How do you get a small helical binder to cover a surface that mixes greasy side chains, prolines and glycines with acidic groups? That is the problem posed by this site on a bacterial YCII-related domain-containing protein, where helix, strand and loop meet. Burying nonpolar surface generally pays, while any polar group stripped of its water needs a new partner.

Target sequence: MAQYLLSVVTPGSGTGEHPVPTPEQLEPIMARVAALQSDMREAGVWVFSGGLEAPSTATVLRPADDGGLLTVDGPFAEGKEYLGGLTVIDVADLDAALDWAGRTVAAIGLPIEVRPFAW

Starting binder, 76 residues: SEFEEAKRDLLEALDLAERKLDAGASKPELQVFQPFLNLNYERYEDARAKHGPPPDEEIVARFERVKSRLREVLRQ

Structure prediction before any mutation:
């Protein structure tokens, strides 16, 4: 068994022409994702999930030259895409993790990055 | 019309959020909605900034109320 981080890759660099689901499109997405989480829980693979606030709410602390801290508003890296949410699953192997990730893509319509935990 | 389209989509997203919150929708259902609501608001604000209308205080206040309600449910 191994743990994997499934990260929802979200468009949001401010000027991107990424498709944004209409509210009518969002309602079935909400239902599909809820059903998928129920499936993960019934299969015993769900560990944790959470949505993140917008990158504009992020704060980065960096070491200062004098041994103190520099605090900078905004996300660690600016880009066209950002981490919108995450799920941690506990499964047998990468093939199982990719299967759950594929179902997550089908449910939410956004890319999913799958990364194994180092433990 | 980019602004008017973005405004319409945001208002409809707020309507949906309020209906789901009022109906007692589950945490997993609301959890996926939050990033999409944020995307709609960002698109609206970007379009507003480009076209020059001042901020609509009613829309801002409504968005903040919905966001606060979502946060309360999602923290449980």
């Amino acid at each position: 068994m191994a743990q994997y981080l499934l990260s929802v890759v979200t468009p949001g660099s401010g000027t991107g022409e990424h498709p944004v689901p209409t509210p009518e499109q969002l309602e079935p997405i909400m239902a599909r994702v809820a059903a998928l989480q129920s499936d993960m829980r019934e299969a015993g693979v769900w560990v944790f999930s959470g949505g993140l606030e917008a990158p504009s709410t992020a704060t980065v602390l960096r070491p200062a030259d004098d041994g103190g801290l520099l605090t900078v508003d905004g996300p660690f890296a600016e880009g066209k895409e950002y981490l919108g949410g995450l799920t941690v699953i506990d499964v047998a192997d990468l093939d199982a993790a990719l299967d759950w990730a594929g179902r997550t893509v089908a449910a939410i319509g956004l890319p999913i990055e799958v990364r194994p935990f180092a433990w | 019309s980019e602004f008017e389209e973005a405004k319409r989509d945001l208002l409809e997203a707020l309507d949906l959020a309020e209906r789901k919150l009022d109906a007692g929708a589950s945490k997993p259902e609301l959890q996926v909605f939050q990033p999409f609501l944020n995307l709609n608001y960002e698109r609206y604000e970007d379009a507003r900034a480009k076209h020059g209308p001042p901020p609509d205080e009613e829309i801002v206040a409504r968005f903040e109320r919905v966001k606060s309600r979502l946060r309360e449910v999602l923290r449980q």

All structures here are computational predictions, and every outcome is calculated from the modelled interface rather than measured.

At the start, the binder's first helix lies against target P23, E27 and M30. Its second helix sets V32, F33 and F36 on a nonpolar patch that includes target L26, M30 and I108, and its third offers K67 and R71 to target E53. Each trial is made on, and compared with, the best design so far, which I call the template.

Trial 1, N40->Y: predicted binding improves greatly over the template. The asparagine, on the second helix, only grazes target V20 and P21. Tyrosine hydrogen-bonds to the P21 backbone and rests against target P23, so its advantage probably lies in reach, with a ring that suits proline and a polar tip that suits exposed backbone. Binder D9 and A13 also meet P23, and R19 pairs with target E27, while L16 leaves P23 and Q31 loses a hydrogen bond to target S49. Y40 joins the template.

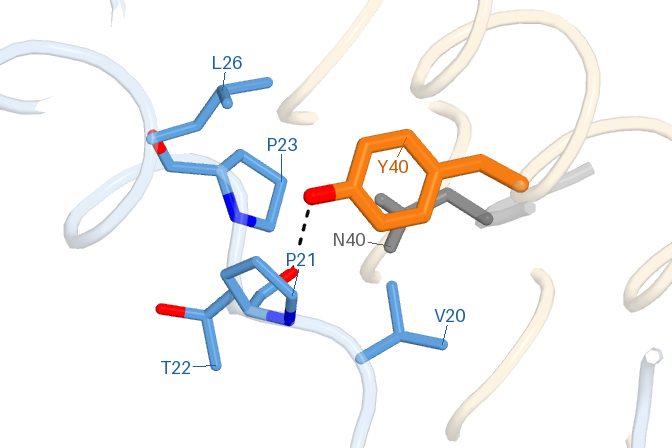
N40->Y beside target V20, P21 and P23, with the old side chain gray, the new one orange and target residues blue. Each close-up shows one of several predicted models, with close polar atoms joined by dashes; some don't hold up in repeat predictions, and the text doesn't count them.

Trial 2, Q31->L: no change in predicted binding. On the second helix, glutamine hydrogen-bonds to the backbone of target S49. Leucine gives that up but still lies against the strand at S49 and G50, and binder Q34 and L39 gain contacts with target E53 and S13, respectively. The lost bond seems either dispensable or compensated. The template keeps Q31.

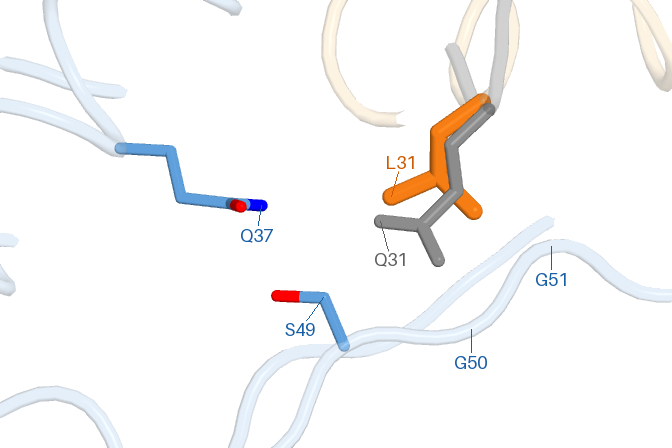
Q31->L beside target Q37, S49, G50 and G51.

In trial 3, E29->I appears detrimental to modelled binding. Both side chains touch target M30 from the second helix, so the extra hydrophobicity finds no new partner. Binder Q31 regains a hydrogen bond to target S49, but the salt bridge from R19 to target E27 disappears, which may contribute to the decline. E29 stays.

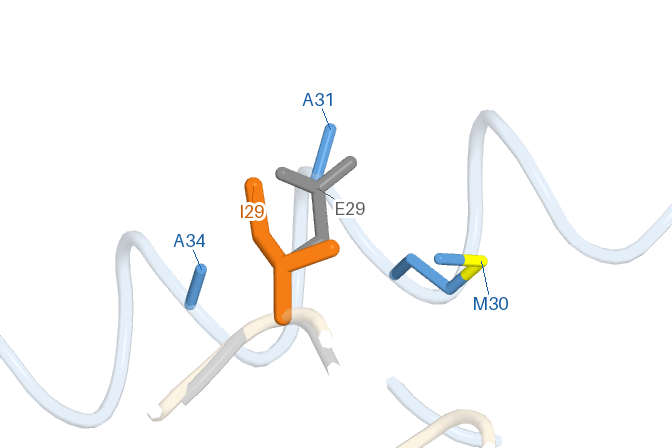
E29->I near target M30, A31 and A34.

With E42->L in place for trial 4, the binder is predicted to match the template. Glutamate, far along the second helix, touches target A54 and hydrogen-bonds to S56. Leucine retains only A54, while binder L39 picks up target P11. The bond to S56 apparently adds little, and the substitution is not kept.

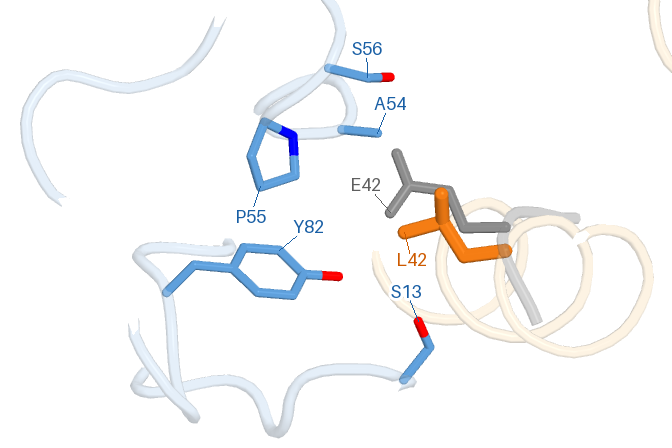
E42->L with target A54, P55, S56 and Y82.

As far as computed binding goes, L39->S in trial 5 is neutral. Leucine leans on V20 in a target loop, whereas the small, polar serine just brushes target Y82. Losing a nonpolar contact at no clear cost suggests that this second-helix position bears little load. The template is unchanged.

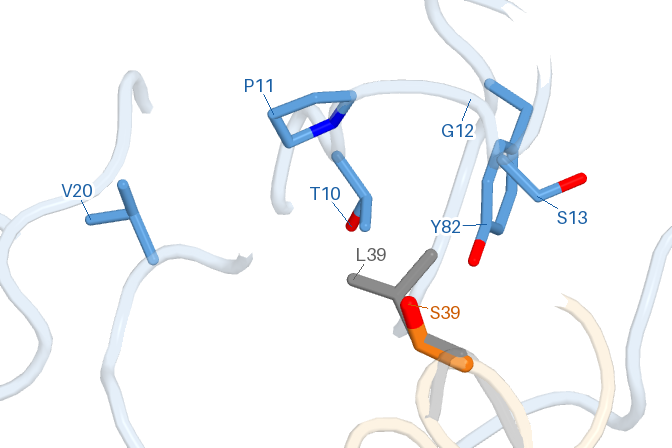
L39->S among target P11, S13, V20 and Y82.

Trial 6, L16->Y with E42->M: predicted binding deteriorates sharply versus the template. On the first helix, leucine touches target E27, while tyrosine hydrogen-bonds to it and also reaches L26 and M30. Methionine keeps target A54 and trades the S56 bond for P55 and Y82. However, binder A13 loses target P23, R19 loses its salt bridge to target E27, and K20 no longer rests against that residue. The bulky tyrosine may displace the first helix, but the pair cannot be separated here. Neither is kept.

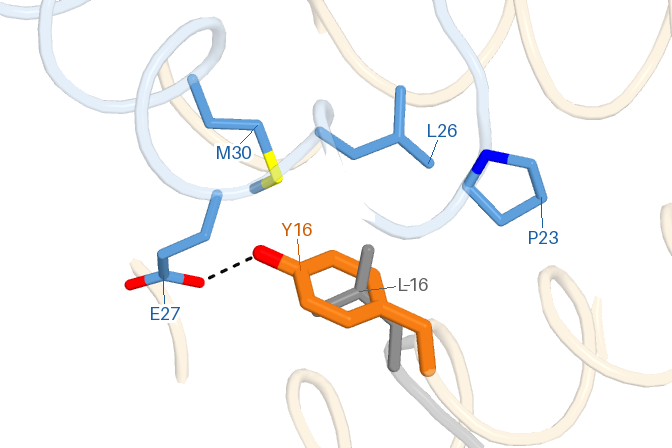
L16->Y facing target P23, L26, E27 and M30.

Trial 7, V32->I: an equally good binder, by prediction. Valine sits among target M30, V33 and I108, and isoleucine holds on to M30 and V33 but not I108. The patch seems to accommodate a slightly larger branched side chain without rewarding it, so V32 remains.

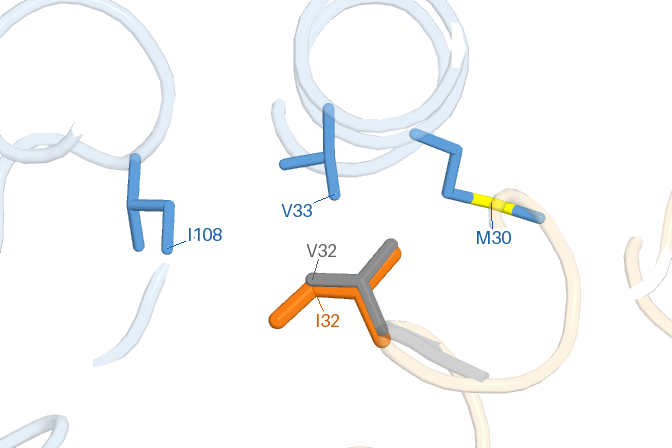
V32->I against target M30, V33 and I108.

In trial 8, L16->F with F36->W appears harmful to predicted binding. Phenylalanine adds target P23 and M30 to leucine's contact with E27. Tryptophan keeps target P21, L26 and L110, and exchanges I108 for P11 and V20. Despite further gains along the second helix, binder D9 and A13 come off target P23 and R19 loses target E27. Larger rings may disturb how the binder seats, though neither can be blamed alone. Both are dropped.

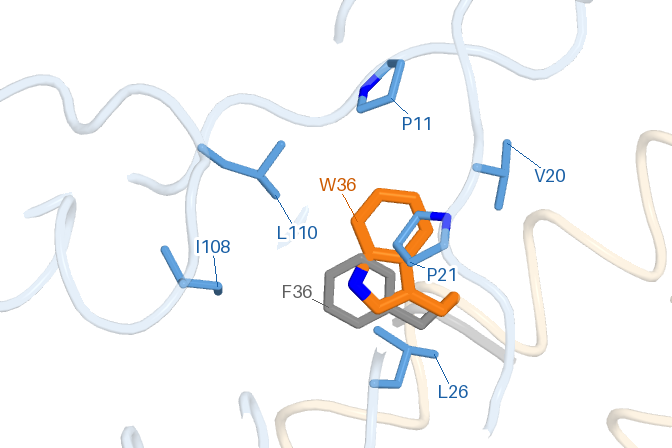
F36->W among target P11, V20, P21, L26, I108 and L110.

With F33->Y in trial 9, the binder is expected to underperform the template. Either ring lies on target L26 and M30, so the contacts do not explain the difference. One possibility is the cost of bringing a hydroxyl into nonpolar surroundings without a partner. F33 is retained.

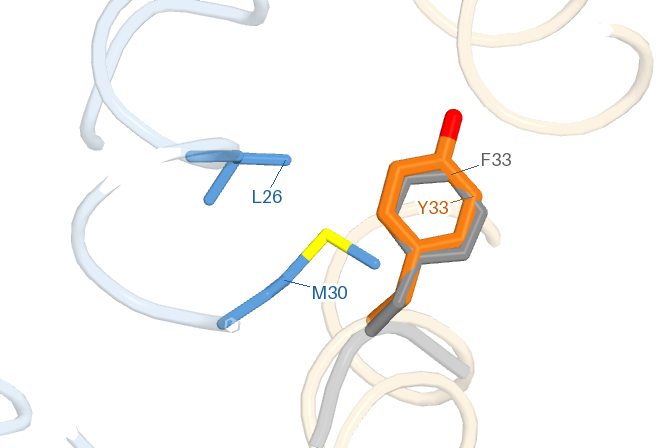
F33->Y against target L26 and M30.

For predicted binding, Q34->R in trial 10 is neutral. Glutamine, on the second helix, scarcely reaches target G51 and E53. Arginine forms a salt bridge with E53, but binder K67 and R71 both lose theirs. This looks like a change of partners for the same carboxylate with no net benefit, and the template keeps Q34.

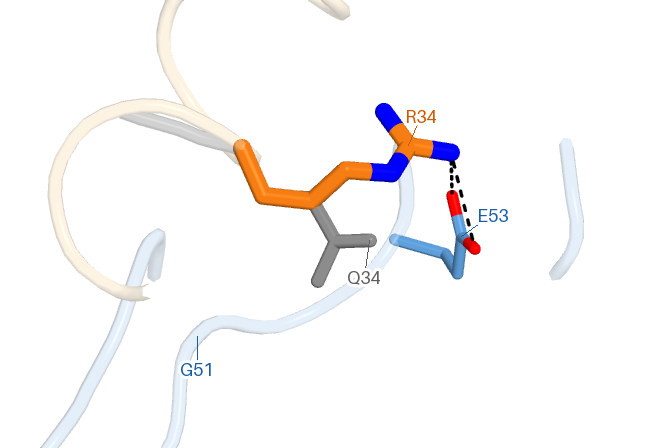
Q34->R near target G51 and E53.

Trial 11, E42->T: computed binding holds steady versus the template. The shorter threonine loses the hydrogen bond to target S56 and only skims A54. Like the leucine variant, it suggests that little depends on glutamate's contacts here. The substitution is not carried forward.

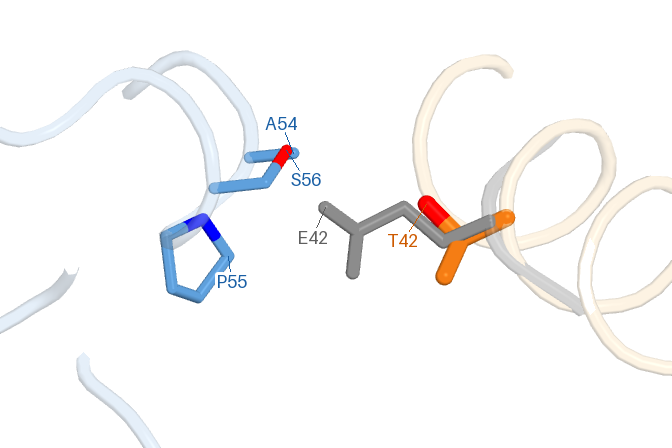
E42->T beside target A54, P55 and S56.

Trial 12, E12->K: a better binder in the prediction. Both residues touch target P23 from the first helix, but lysine adds a salt bridge to target E24. Reversing the charge plausibly turns an unfavorable neighbor for this acidic helix into a complementary one. Binder Y40 also gains a hydrogen bond to the backbone of target T22, while A13 slips off P23. K12 enters the template.

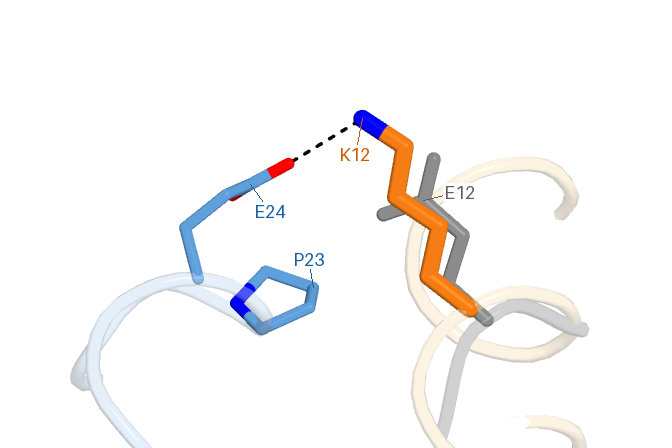
E12->K beside target P23 and E24.

In trial 13, E29->L appears to weaken modelled binding. Leucine preserves the contact with target M30, yet packing is lost between binder K20 and target M30, binder Q31 and target S49, and binder V32 and target I108. Since isoleucine also falls short, glutamate may help position its neighbors in a way these aliphatic residues do not. E29 stays.

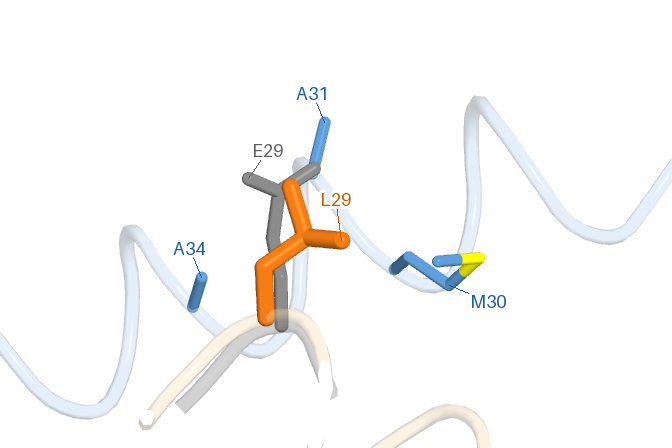
E29->L near target M30, A31 and A34.

With F33->L in place for trial 14, the binder is predicted to equal the template. Leucine keeps target M30 but not L26. Binder V32 also loses target I108, and Q34 gains a hydrogen bond to target E53. Taken with the tyrosine result, this suggests that being nonpolar matters more here than being aromatic. The template retains F33.

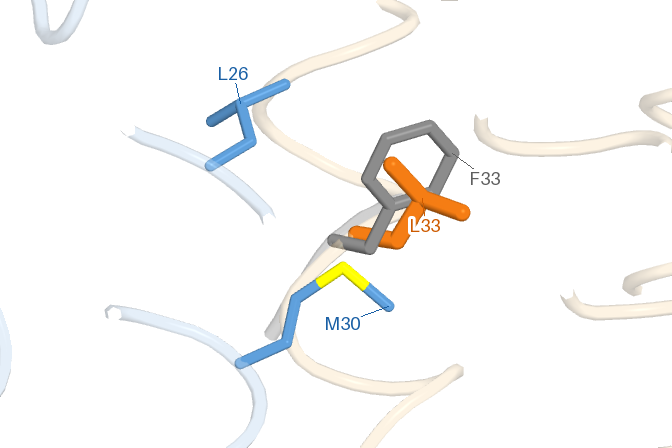
F33->L with target L26 and M30.

As far as predicted binding goes, V32->I with N38->H in trial 15 is detrimental. Isoleucine keeps valine's contacts with target M30, V33 and I108. Histidine, further along the second helix, replaces asparagine's hydrogen bond to target E53 with a contact on A54. Binder K67 loses E53 too, while L16 and E42 lose target L26 and A54, respectively. V32->I alone is neutral on an earlier template, so suspicion falls on histidine disturbing the polar contacts around E53. Neither is kept.

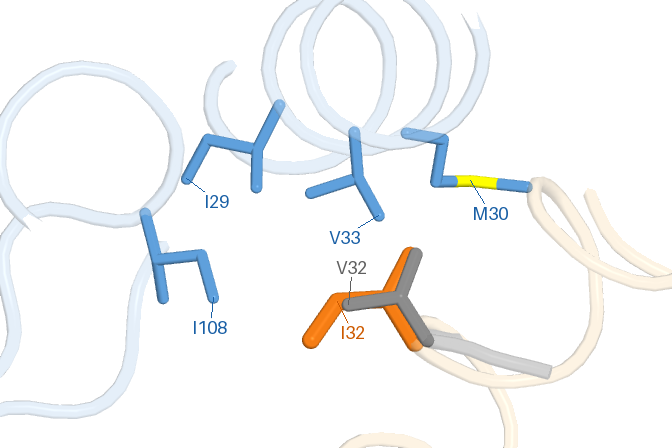
V32->I among target I29, M30, V33 and I108.

Trial 16, L39->I: modelled binding stays level with the template. The side chain remains on target V20 and swaps S13 for T10, while binder E42 loses target A54. As with serine, the position seems tolerant of a change in shape. L39 remains.

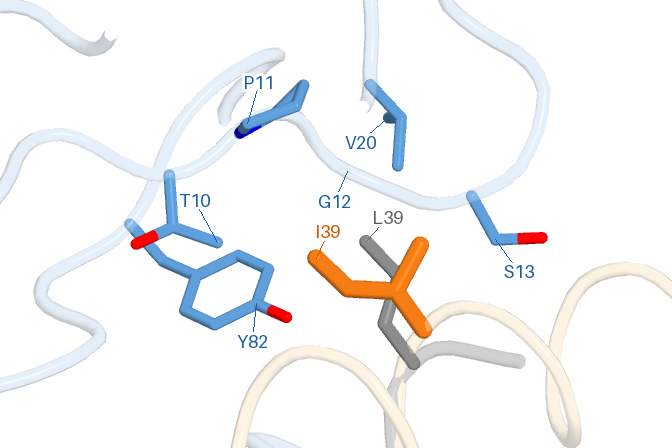
L39->I among target T10, P11, S13 and V20.

Trial 17, Q31->N: no change in expected binding. The shorter amide stays against target G50 and moves its backbone hydrogen bond from S49 to G51, and binder E42 again loses target A54. With leucine also tolerated, no particular hydrogen bond to this strand seems essential from here. The template keeps Q31.

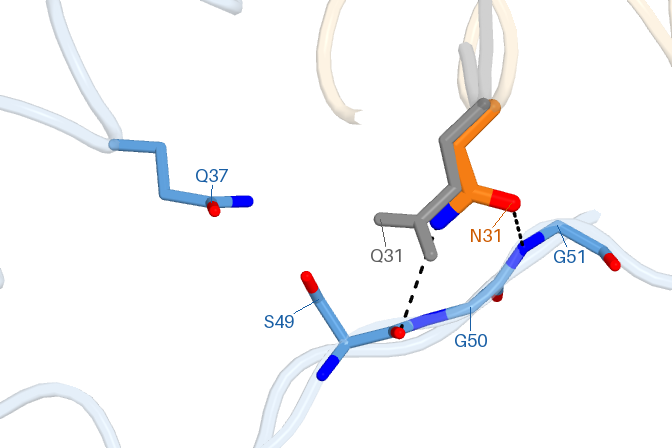
Q31->N along target S49, G50 and G51.

In trial 18, A13->V with P35->I appears beneficial to predicted binding. Alanine hardly reaches target P23 and L26 from the first helix, and valine settles against both. On the second helix, proline touches target G51, whereas isoleucine extends to V8 and G84 in the strands. Binder F36 gains target I29, L39 gains target T10, and N38 shifts its hydrogen bond from target E53 to the L52 backbone, although Y40 gives up target T22 and L26. Both substitutions plausibly fill spare space, and removing proline may also relax the helix, but their shares of the credit are unknown. Both join the template.

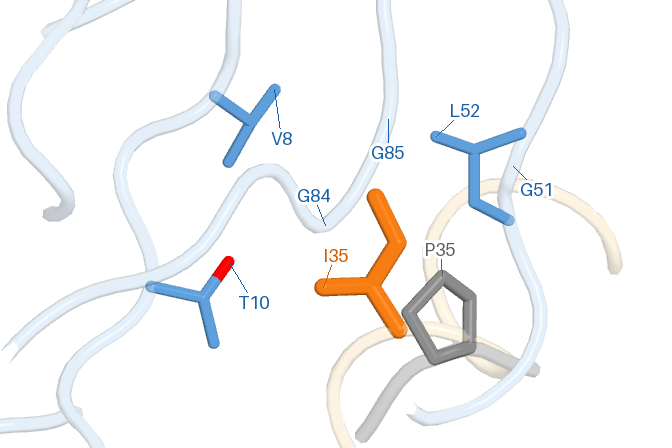
P35->I with target V8, G51, L52 and G84.

With Y40->I in trial 19, the binder is predicted to fall behind the template. Isoleucine rests on target V20, giving up tyrosine's contact with P23 and its hydrogen bond to the P21 backbone. Binder V13 and I35 also lose target P23 and V8, respectively. Hydrophobicity alone seems unable to replace tyrosine's reach and hydroxyl, so Y40 stays.

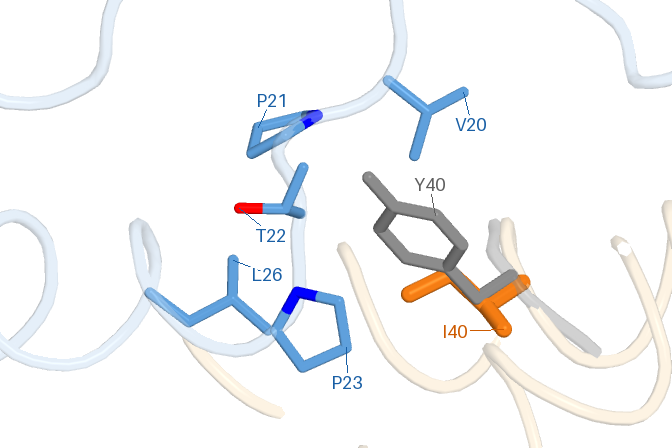
Y40->I beside target V20, P21, T22 and P23.

The best design overall is that of trial 18, carrying E12->K, A13->V, P35->I and N40->Y. It is predicted to bind far better than the start, and its interface is modelled with confidence.

Final sequence: SEFEEAKRDLLKVLDLAERKLDAGASKPELQVFQIFLNLYYERYEDARAKHGPPPDEEIVARFERVKSRLREVLRQ

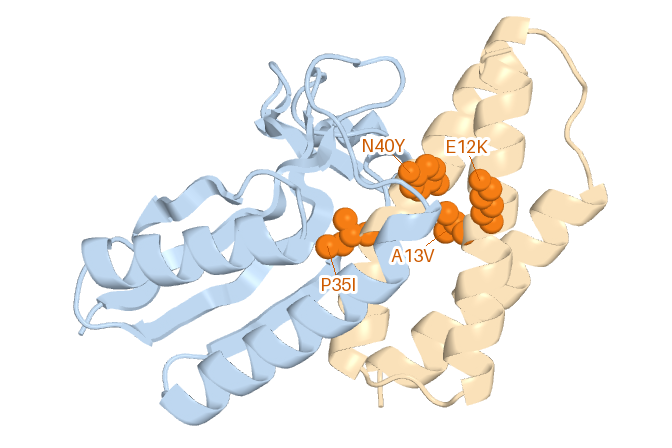
The final complex, with the target pale blue, the binder pale orange and side chains that differ from the start as orange spheres.

For this target, the predictions favor a nonpolar face on the binder's second helix, with V32, F33 and F36 covering the patch around target L26, M30 and I108. Next to it they favor tyrosine at position 40, long enough to meet target P23 and bond to the P21 backbone. Branched nonpolar residues at binder positions 13 and 35 help as a pair. Around the edge, positive charges suit the target's acids: binder K12 for E24, R19 and K20 for E27, and K67 and R71 for E53.

Binder positions 31, 34, 39 and 42 accept the single substitutions tried without predicted gain, as do 32 with isoleucine and 33 with leucine. The predictions disfavor leucine or isoleucine at 29, tyrosine at 33 and isoleucine at 40. Larger aromatic residues at 16 and 36 and histidine at 38 also deserve caution, though they appear only in paired substitutions. Above all, judge a side chain by the whole modelled interface, because it can gain contacts of its own while its neighbors lose theirs.